The target was a bacterial PIN domain-containing protein.

Target sequence: MVLVDTNVLIDVLEDDPQWAEWSVTRLRQLSAAHELAINPIVYAELSLAFEQVEELETVVSDLQLRFMEIPRAALFLAGKAFMRYRRKGGMKHNVLPDFFIGAHAAVAELPLLTRDTRRYRTYFPTVHVISPDA

Starting nanobody, numbered sequentially along the chain: EVQLVESGGGLVQPGGSLRLSCAASGFTFRVFSMSWVRQAPGKGLEWVATISPTGSSTDYVDSVKGRFTISRDNAKKSLYLQMNSLRAEDTAVYYCARLGLRDNEIDYRGQGTLVTVSS

Backbone model:
């Protein structure tokens, strides 16, 4: 099972001129051998691209994405990782989506497919990150 | 529901040209590879051409290379086949087909559009 980050899906849905081909290729490669998953945070971020919930549900169904609830242990870890971010001089006042996504991958021991790796590598170093630079 | 609706078929002389269109709806068009397949009278289905989701990769059966061009417009959710230098053996019902993500096999096709190449 591979957890898929929002940016990979947005690359494909918006036909990103730089990243759509990489993101499509990796989604297809991984889906041949693994079940792909999203969580509530990724779902909520994707919703920004659609006017109707039915449109987003069609994407989820077409890509055969499994919806996985975030375990409470991962929610707790996300809060603790955010505290470390603040102590290192981070300026955001609310827990960022990346901390929920990274904590979910860490606790559930899932590979994470993402294009943007910096925070995941810093705050969730045990997570196997699948990215363009790995 | 998945819908694929072909148009642009008709009667044409040998050496002529036609442009087929396929309107897609009810699915996330841009994430699927798409194909044209055809069925000549009394024959089985023959694969004609395939295009990748972004349009960056295309492939053709040898008998149409250099004569046919597959293309897509993801914003319009449309697939096209430009057919030039048509021959009698190109006479067939042409189908727009979607390829499954996991096995790259046809999972949906339209009703077809008839192309007749006759003098």
């Amino acid at each position: 099972m591979v957890l898929v980050d929002t940016n990979v899906l947005i690359d494909v849905l918006e036909d990103d001129p730089q990243w759509a081909e990489w993101s499509v290729t990796r989604l297809r490669q991984l889906s041949a051998a693994h079940e792909l998953a999203i969580n509530p945070i990724v779902y909520a971020e994707l919703s920004l691209a659609f006017e109707q919930v039915e449109e987003l549900e069609t994407v989820v169904s077409d890509l055969q994405l499994r919806f996985m609830e975030i375990p409470r242990a991962a929610l707790f870890l996300a809060g603790k990782a955010f505290m470390r971010y603040r102590r290192k001089g981070g300026m955001k006042h609310n827990v960022l989506p990346d901390f929920f996504i990274g904590a979910h991958a860490a606790v559930a021991e899932l590979p994470l497919l993402t294009r943007d790796t910096r925070r995941y590598r810093t705050y969730f170093p045990t997570v196997h990150v699948i990215s363009p630079d790995a | 529901e998945v819908q694929l609706v072909e148009s642009g078929g008709g009667l044409v002389q040998p050496g002529g040209s036609l442009r087929l269109s396929c309107a897609a709806s009810g699915f996330t068009f841009r994430v699927f590879s798409m194909s044209w397949v055809r069925q000549a009278p009394g024959k089985g289905l023959e694969w004609v051409a395939t295009i990748s989701p972004t349009g960056s990769s295309t492939d053709y059966v040898d008998s149409v290379k250099g004569r046919f061009t597959i293309s897509r417009d993801n914003a319009k959710k449309s697939l096209y086949l430009q057919m030039n230098s048509l021959r009698a053996e190109d006479t067939a019902v042409y189908y727009c087909a979607r390829l499954g993500l996991r096995d790259n096999e046809i999972d949906y096709r339209g009703q077809g559009t008839l192309v007749t190449v006759s003098s």

All structures and effects on binding were predicted by computation, not measured.

## Mutant 1: positions 27 and 101

With leucine in place of Phe27 in CDR1 and aspartate in place of Leu101 in CDR3, the nanobody was predicted to bind worse. The substitutions removed an aromatic ring and exchanged a hydrophobic side chain for a charged one. Neither version could be placed reliably on the target, so contacts offered no explanation. The starting sequence remained the working design.

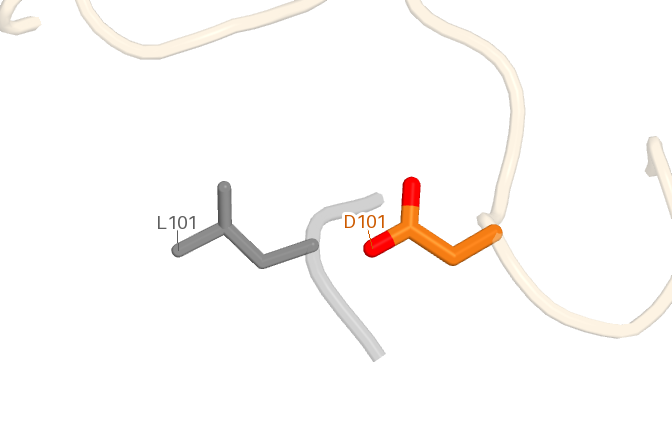
Aspartate in place of Leu101, with the old binder laid onto the new pose and no target residue near enough to draw; close-ups show old side chains in gray, new ones in orange and target residues in blue. Throughout, dashed lines are the polar contacts of just the one model drawn; the text follows the consensus of the predictions, so the two can differ.

## Mutant 2: position 53

Methionine in place of Pro53 in CDR2 was expected to reduce affinity. The binding mode was again uncertain. Proline restrains the backbone, so a flexible replacement may have loosened the loop. The proline was kept.

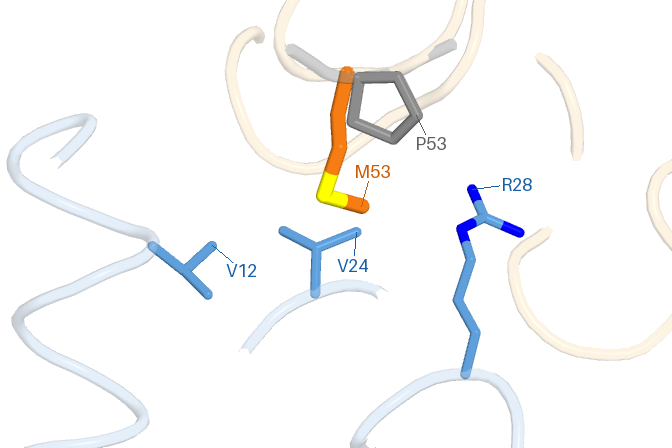
Methionine in place of Pro53, with target residues Val12, Val24 and Arg28.

## Mutant 3: positions 31 and 102

This mutant carried tyrosine in place of Val31 in CDR1 and lysine in place of Arg102 in CDR3, and was predicted to bind far better. A defined binding mode emerged, with Tyr31 lying against the target's Leu27, Arg28 and Leu63 and its backbone hydrogen bonding to Arg28. Lys102 made no consistent contact. An aromatic ring suits such a leucine-rich helical surface, although the two substitutions were not tested separately. Both entered the working design.

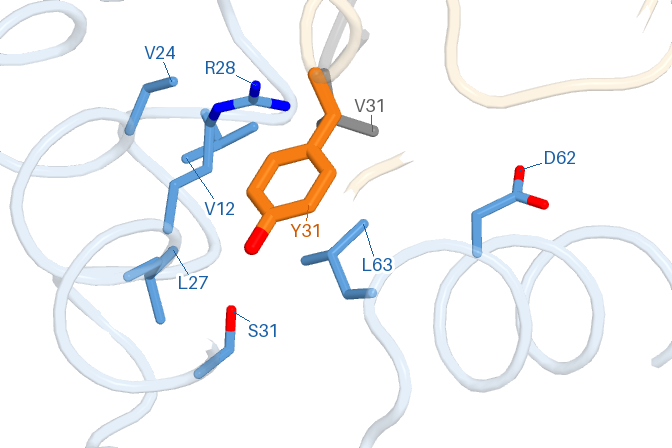
Tyrosine in place of Val31, with target residues including Leu27, Arg28 and Leu63.

## Mutant 4: position 54

Lysine in place of Thr54 in CDR2 was expected to reduce affinity greatly. The threonine had hydrogen bonded to the target's Glu21 and rested against both that residue and Val24, whereas the mutant had no dependable placement. Although lysine could in principle pair with glutamate, this site probably favored a short hydroxyl-bearing side chain. Thr54 stayed.

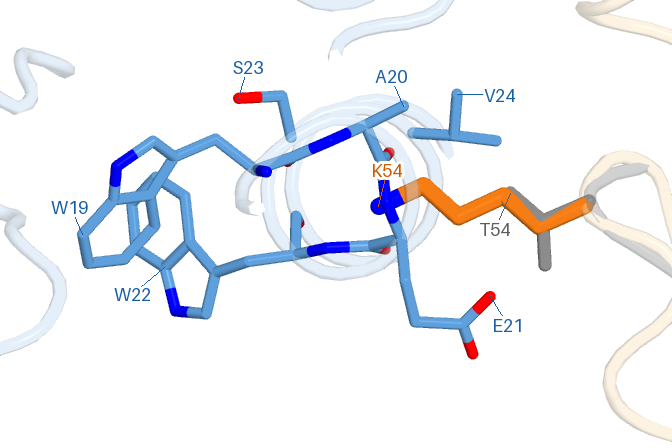
Lysine in place of Thr54, laid onto the working design's pose, with target residues including Ala20, Glu21 and Val24.

## Mutant 5: position 53

With tryptophan in place of Pro53, predicted binding was much worse. Tryptophan met the same target residues as proline, Val24 and Arg28, and the binder's Tyr31 also gained contact with Val24. However, binder Arg30 parted from target Leu13, and binder Ser56 lost its hydrogen bond to target Glu21. The bulky ring may have displaced neighboring parts of the interface, and it was rejected.

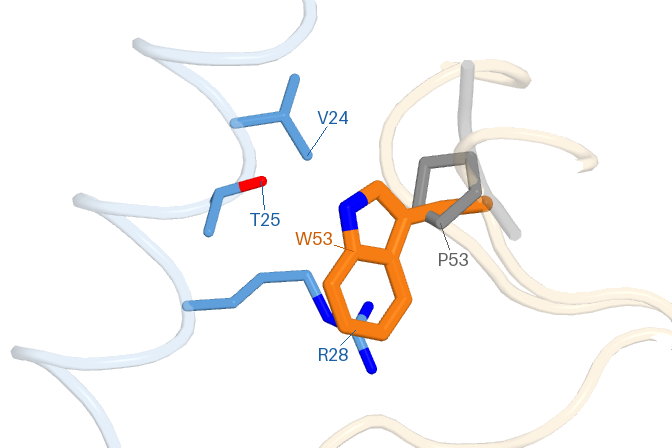
Tryptophan in place of Pro53, with target residues Val24, Thr25 and Arg28.

## Mutant 6: position 32

Serine in place of Phe32 in CDR1 caused a large drop in expected affinity. The phenyl ring had leaned on the target's Asp62, and without it the complex could not be modelled with confidence. Serine presumably supplied too little surface to preserve that contact or support the loop, so phenylalanine was retained.

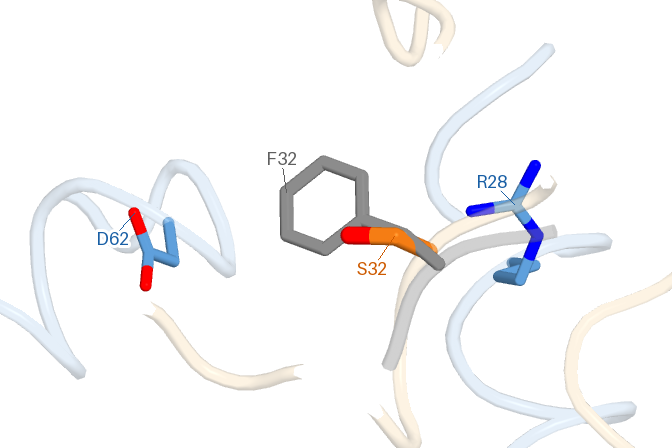
Serine in place of Phe32, with target residues Arg28 and Asp62.

## Mutant 7: position 101

Threonine in place of Leu101 left predicted affinity essentially unchanged. Leucine had packed against the target's Gln64, while threonine hydrogen bonded to it and touched target Arg28. The new interactions apparently made up for the lost hydrophobic surface without adding anything further. The working design kept leucine.

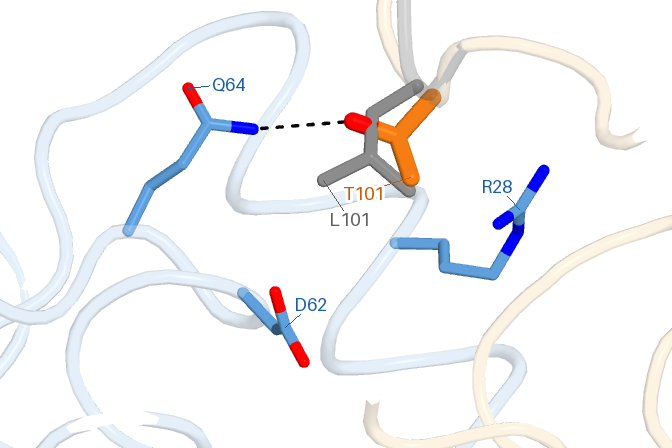
Threonine in place of Leu101, with target residues Arg28, Asp62 and Gln64.

## Mutant 8: positions 31 and 54

Isoleucine in place of Tyr31, together with glycine in place of Thr54, gave a mutant predicted to bind far worse. On the target, isoleucine still reached Leu63 but met Val12 and Asp62 instead of Leu27 and Arg28. Glycine, lacking a side chain, gave up the hydrogen bond to target Glu21 and only grazed Asp15. The binder's Leu101 also shifted from target Gln64 to Leu63, which binder Thr28 no longer touched. Either substitution could have contributed to the loss, and neither was kept.

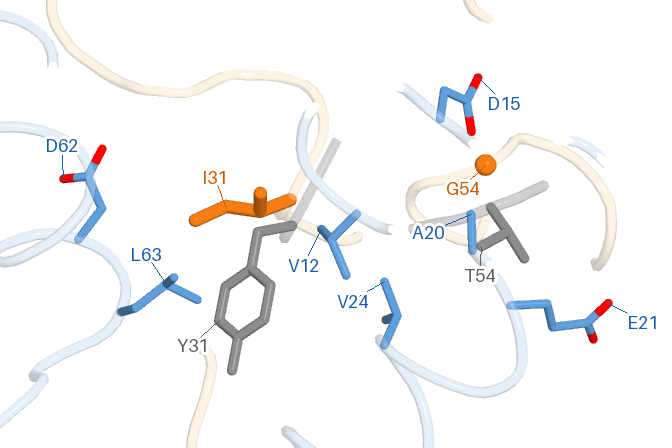
Isoleucine in place of Tyr31 and glycine in place of Thr54, with target residues including Val12, Asp15, Glu21 and Leu63.

## Mutant 9: positions 31 and 33

Glutamates in place of both Tyr31 and Ser33 in CDR1 were expected to reduce affinity sharply. Tyrosine had covered nonpolar target surface, serine had only brushed target Arg28, and the mutant had no well-defined binding mode. Losing the ring and bringing negative charge toward leucines probably outweighed any attraction to the arginine. The pair was discarded.

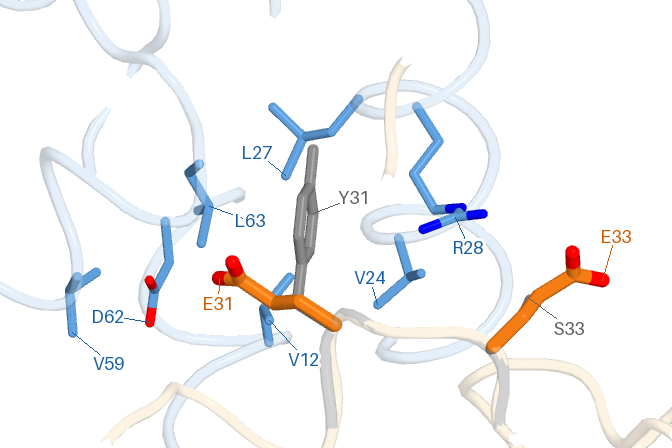
Glutamates in place of Tyr31 and Ser33, laid onto the working design's pose, with target residues including Leu27, Arg28, Asp62 and Leu63.

## Mutant 10: positions 31 and 101

With isoleucine in place of Tyr31 and phenylalanine in place of Leu101, the nanobody was predicted to bind about as well as before. Isoleucine sat against the target's Asp62 and Leu63, leaving Leu27 and Arg28 to the phenylalanine, which also reached Ser31 and Leu63. Binder Lys102 gained contact with target Ser31 and Gln64, while binder Thr28 lost target Leu63. A ring supplied by CDR3 may thus have compensated for the one removed from CDR1. The working design was unchanged.

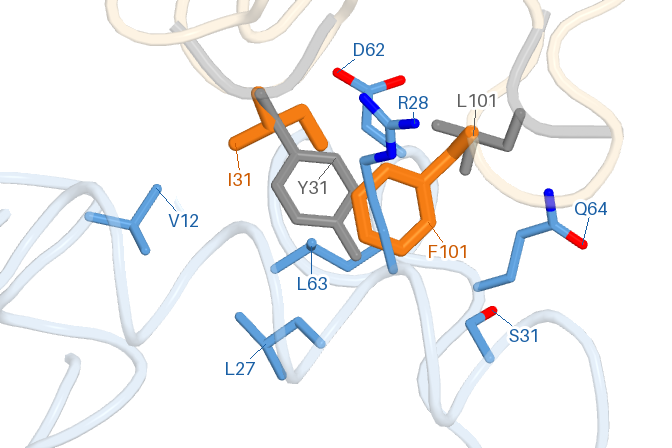
Isoleucine in place of Tyr31 and phenylalanine in place of Leu101, with target residues including Leu27, Arg28, Ser31 and Leu63.

## Mutant 11: positions 28 and 31

Aspartate in place of Thr28 and serine in place of Tyr31, both in CDR1, made predicted binding far worse. Thr28 had hydrogen bonded to the target's Asp62 through both backbone and side chain, and had packed against Asp62 and Leu63. No reliable complex was obtained for the mutant. Repulsion between the aspartates and loss of the tyrosine's packing were both plausible causes, and neither substitution was adopted.

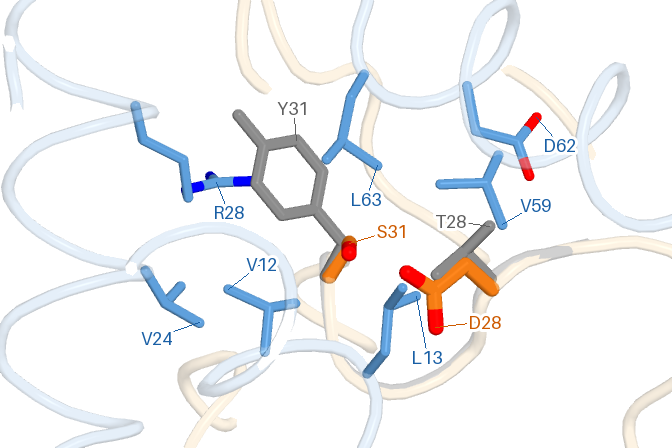
Aspartate in place of Thr28 and serine in place of Tyr31, laid onto the working design's pose, with target residues including Arg28, Asp62 and Leu63.

## Mutant 12: position 53

Serine in place of Pro53 was expected to reduce affinity. It only skimmed the target's Val24 and Arg28, where proline had fitted closely, and binder Arg30 lost contact with target Leu13. Since small, flexible and bulky replacements had all fared worse, proline's compact, rigid ring seemed to matter, and it stayed.

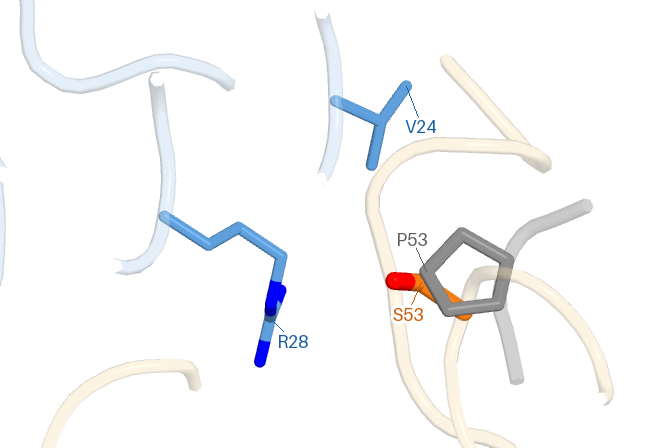
Serine in place of Pro53, with target residues Val24 and Arg28.

## Mutant 13: positions 28 and 33

A mutant with asparagine in place of Thr28 and tyrosine in place of Ser33 was predicted to bind much worse. Asparagine preserved the hydrogen bonds to the target's Asp62 but not the packing against Leu63. The new tyrosine settled against target Arg28, which binder Pro53 ceased to contact. These modest changes did not fully explain so large an effect. Both substitutions were dropped.

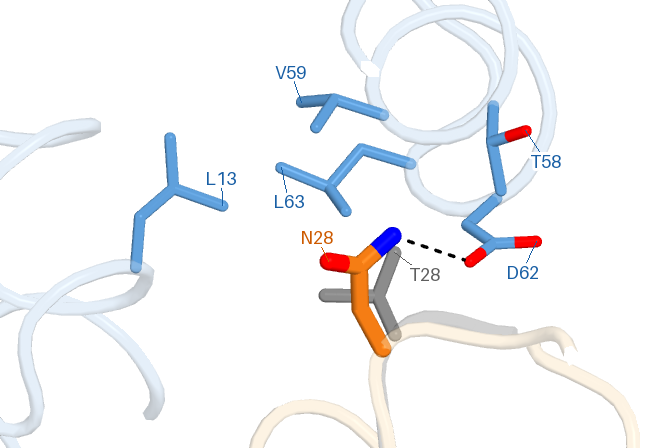
Asparagine in place of Thr28, with target residues including Val59, Asp62 and Leu63.

## Mutant 14: position 101

Tryptophan in place of Leu101 was expected to enhance affinity. Whereas leucine had rested only on the target's Gln64, tryptophan spread across Leu27, Arg28, Ser31 and Leu63 and hydrogen bonded to the Leu63 backbone. Its indole combines a broad nonpolar face with a hydrogen bond donor, which probably suited this surface between helices.

CDR1 adjusted as well. The binder's Tyr31 left target Leu27, gained Val12 and formed a hydrogen bond to the Leu9 backbone. Binder Thr28 moved its packing from target Asp62 and Leu63 to Val59. Trp101 joined the working design.

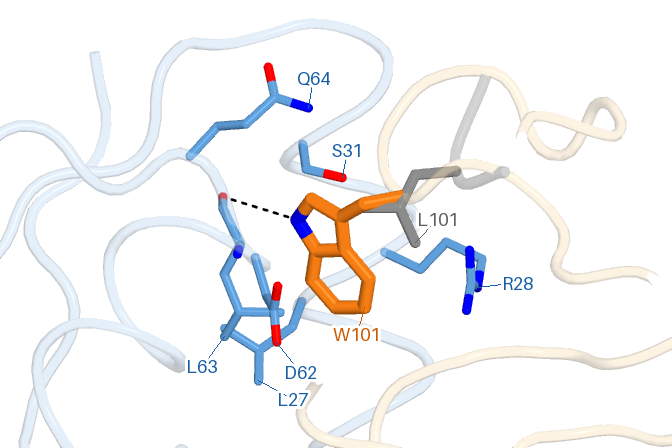
Tryptophan in place of Leu101, with target residues including Leu27, Arg28, Ser31, Leu63 and Gln64.

## Mutant 15: position 100

With glutamate in place of Gly100 in CDR3, expected affinity fell steeply. Glycine had made no lasting contact, and glutamate scarcely reached the target's Gln64. Yet binder Tyr31 lost its hold on target Leu9 and Val12, and binder Thr28 slipped back from target Val59 to Asp62 and Leu63. New packing between binder Arg30 and target Asp15 did not compensate. Glycine may have allowed the loop shape that accommodated both aromatic rings, and it was retained.

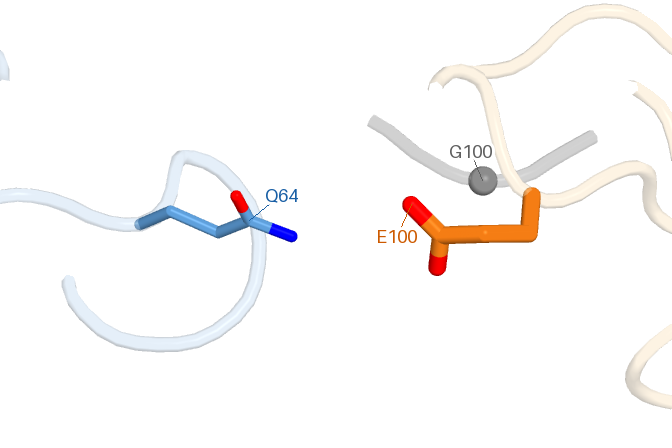
Glutamate in place of Gly100, with target residue Gln64.

## Mutant 16: positions 52 and 56

Arginine in place of Ser52 and asparagine in place of Ser56, both in CDR2, were expected to reduce affinity greatly. Ser56 had hydrogen bonded to the target's Glu21, which Ser52 touched only lightly. The mutant's position on the target was uncertain, but larger side chains may have crowded this site despite arginine's complementary charge. Both serines stayed.

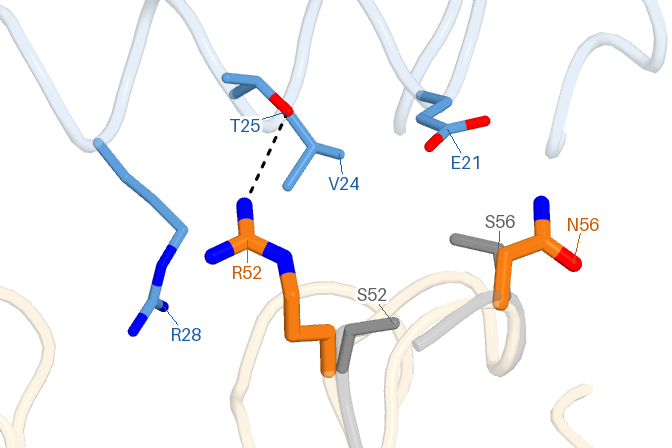
Arginine in place of Ser52 and asparagine in place of Ser56, with target residues Glu21, Val24, Thr25 and Arg28.

## Mutant 17: position 101

The nanobody with aspartate in place of Trp101 was predicted to bind far worse. Aspartate hydrogen bonded to the target's Gln64 but replaced none of the indole's packing. Binder Tyr31 moved from target Leu9 and Leu13 toward Arg28, and binder Thr28 returned from target Val59 to Asp62 and Leu63. This reversal suggested that tryptophan had also helped to position CDR1. The substitution was rejected.

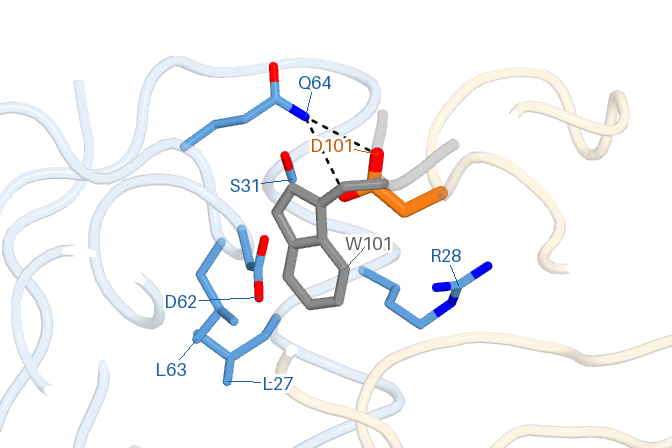
Aspartate in place of Trp101, with target residues including Leu27, Arg28, Leu63 and Gln64.

## What the predictions favored

The best design carried tyrosine in place of Val31, tryptophan in place of Leu101 and lysine in place of Arg102. It was predicted to bind far better than the starting nanobody, with moderate confidence in the modelled interface.

Final sequence: EVQLVESGGGLVQPGGSLRLSCAASGFTFRYFSMSWVRQAPGKGLEWVATISPTGSSTDYVDSVKGRFTISRDNAKKSLYLQMNSLRAEDTAVYYCARLGWKDNEIDYRGQGTLVTVSS

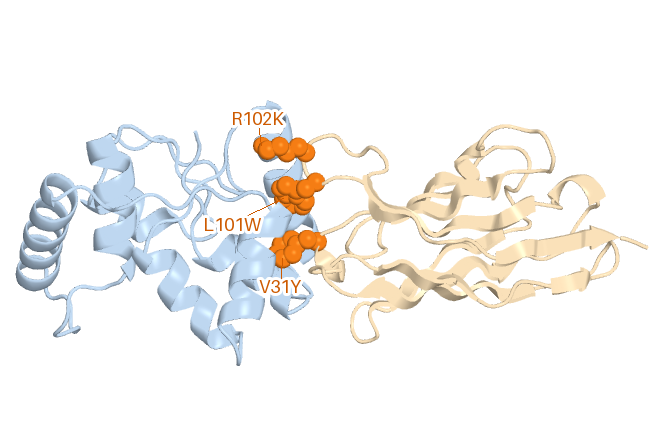
The whole final complex, with the target in pale blue, the binder in pale orange and side chains that differ from the start as orange spheres.

The predictions favored large aromatic side chains at binder positions 31 and 101. Tyrosine covered the target's Leu9, Val12 and Leu13, tryptophan covered Leu27, Arg28 and Ser31, and both met Leu63 and hydrogen bonded to the target backbone. Around them, short hydroxyl-bearing residues engaged the target's acids: binder Thr28 with Asp62, and binder Thr54 and Ser56 with Glu21. The binder's Arg30, never varied, formed a salt bridge with target Asp15, while its Lys102 hydrogen bonded to the backbone of target Ser31 and His34.

In the binder, the predictions also favored keeping the ring of Phe32, the rigidity of Pro53 and the small size of Gly100. They argued against adding acidic residues at the tested CDR1 and CDR3 positions, and against long basic side chains facing target Glu21, although several of these were tried only in pairs. Overall, this target appeared to prefer aromatic packing bordered by short hydrogen-bonding side chains over added charge.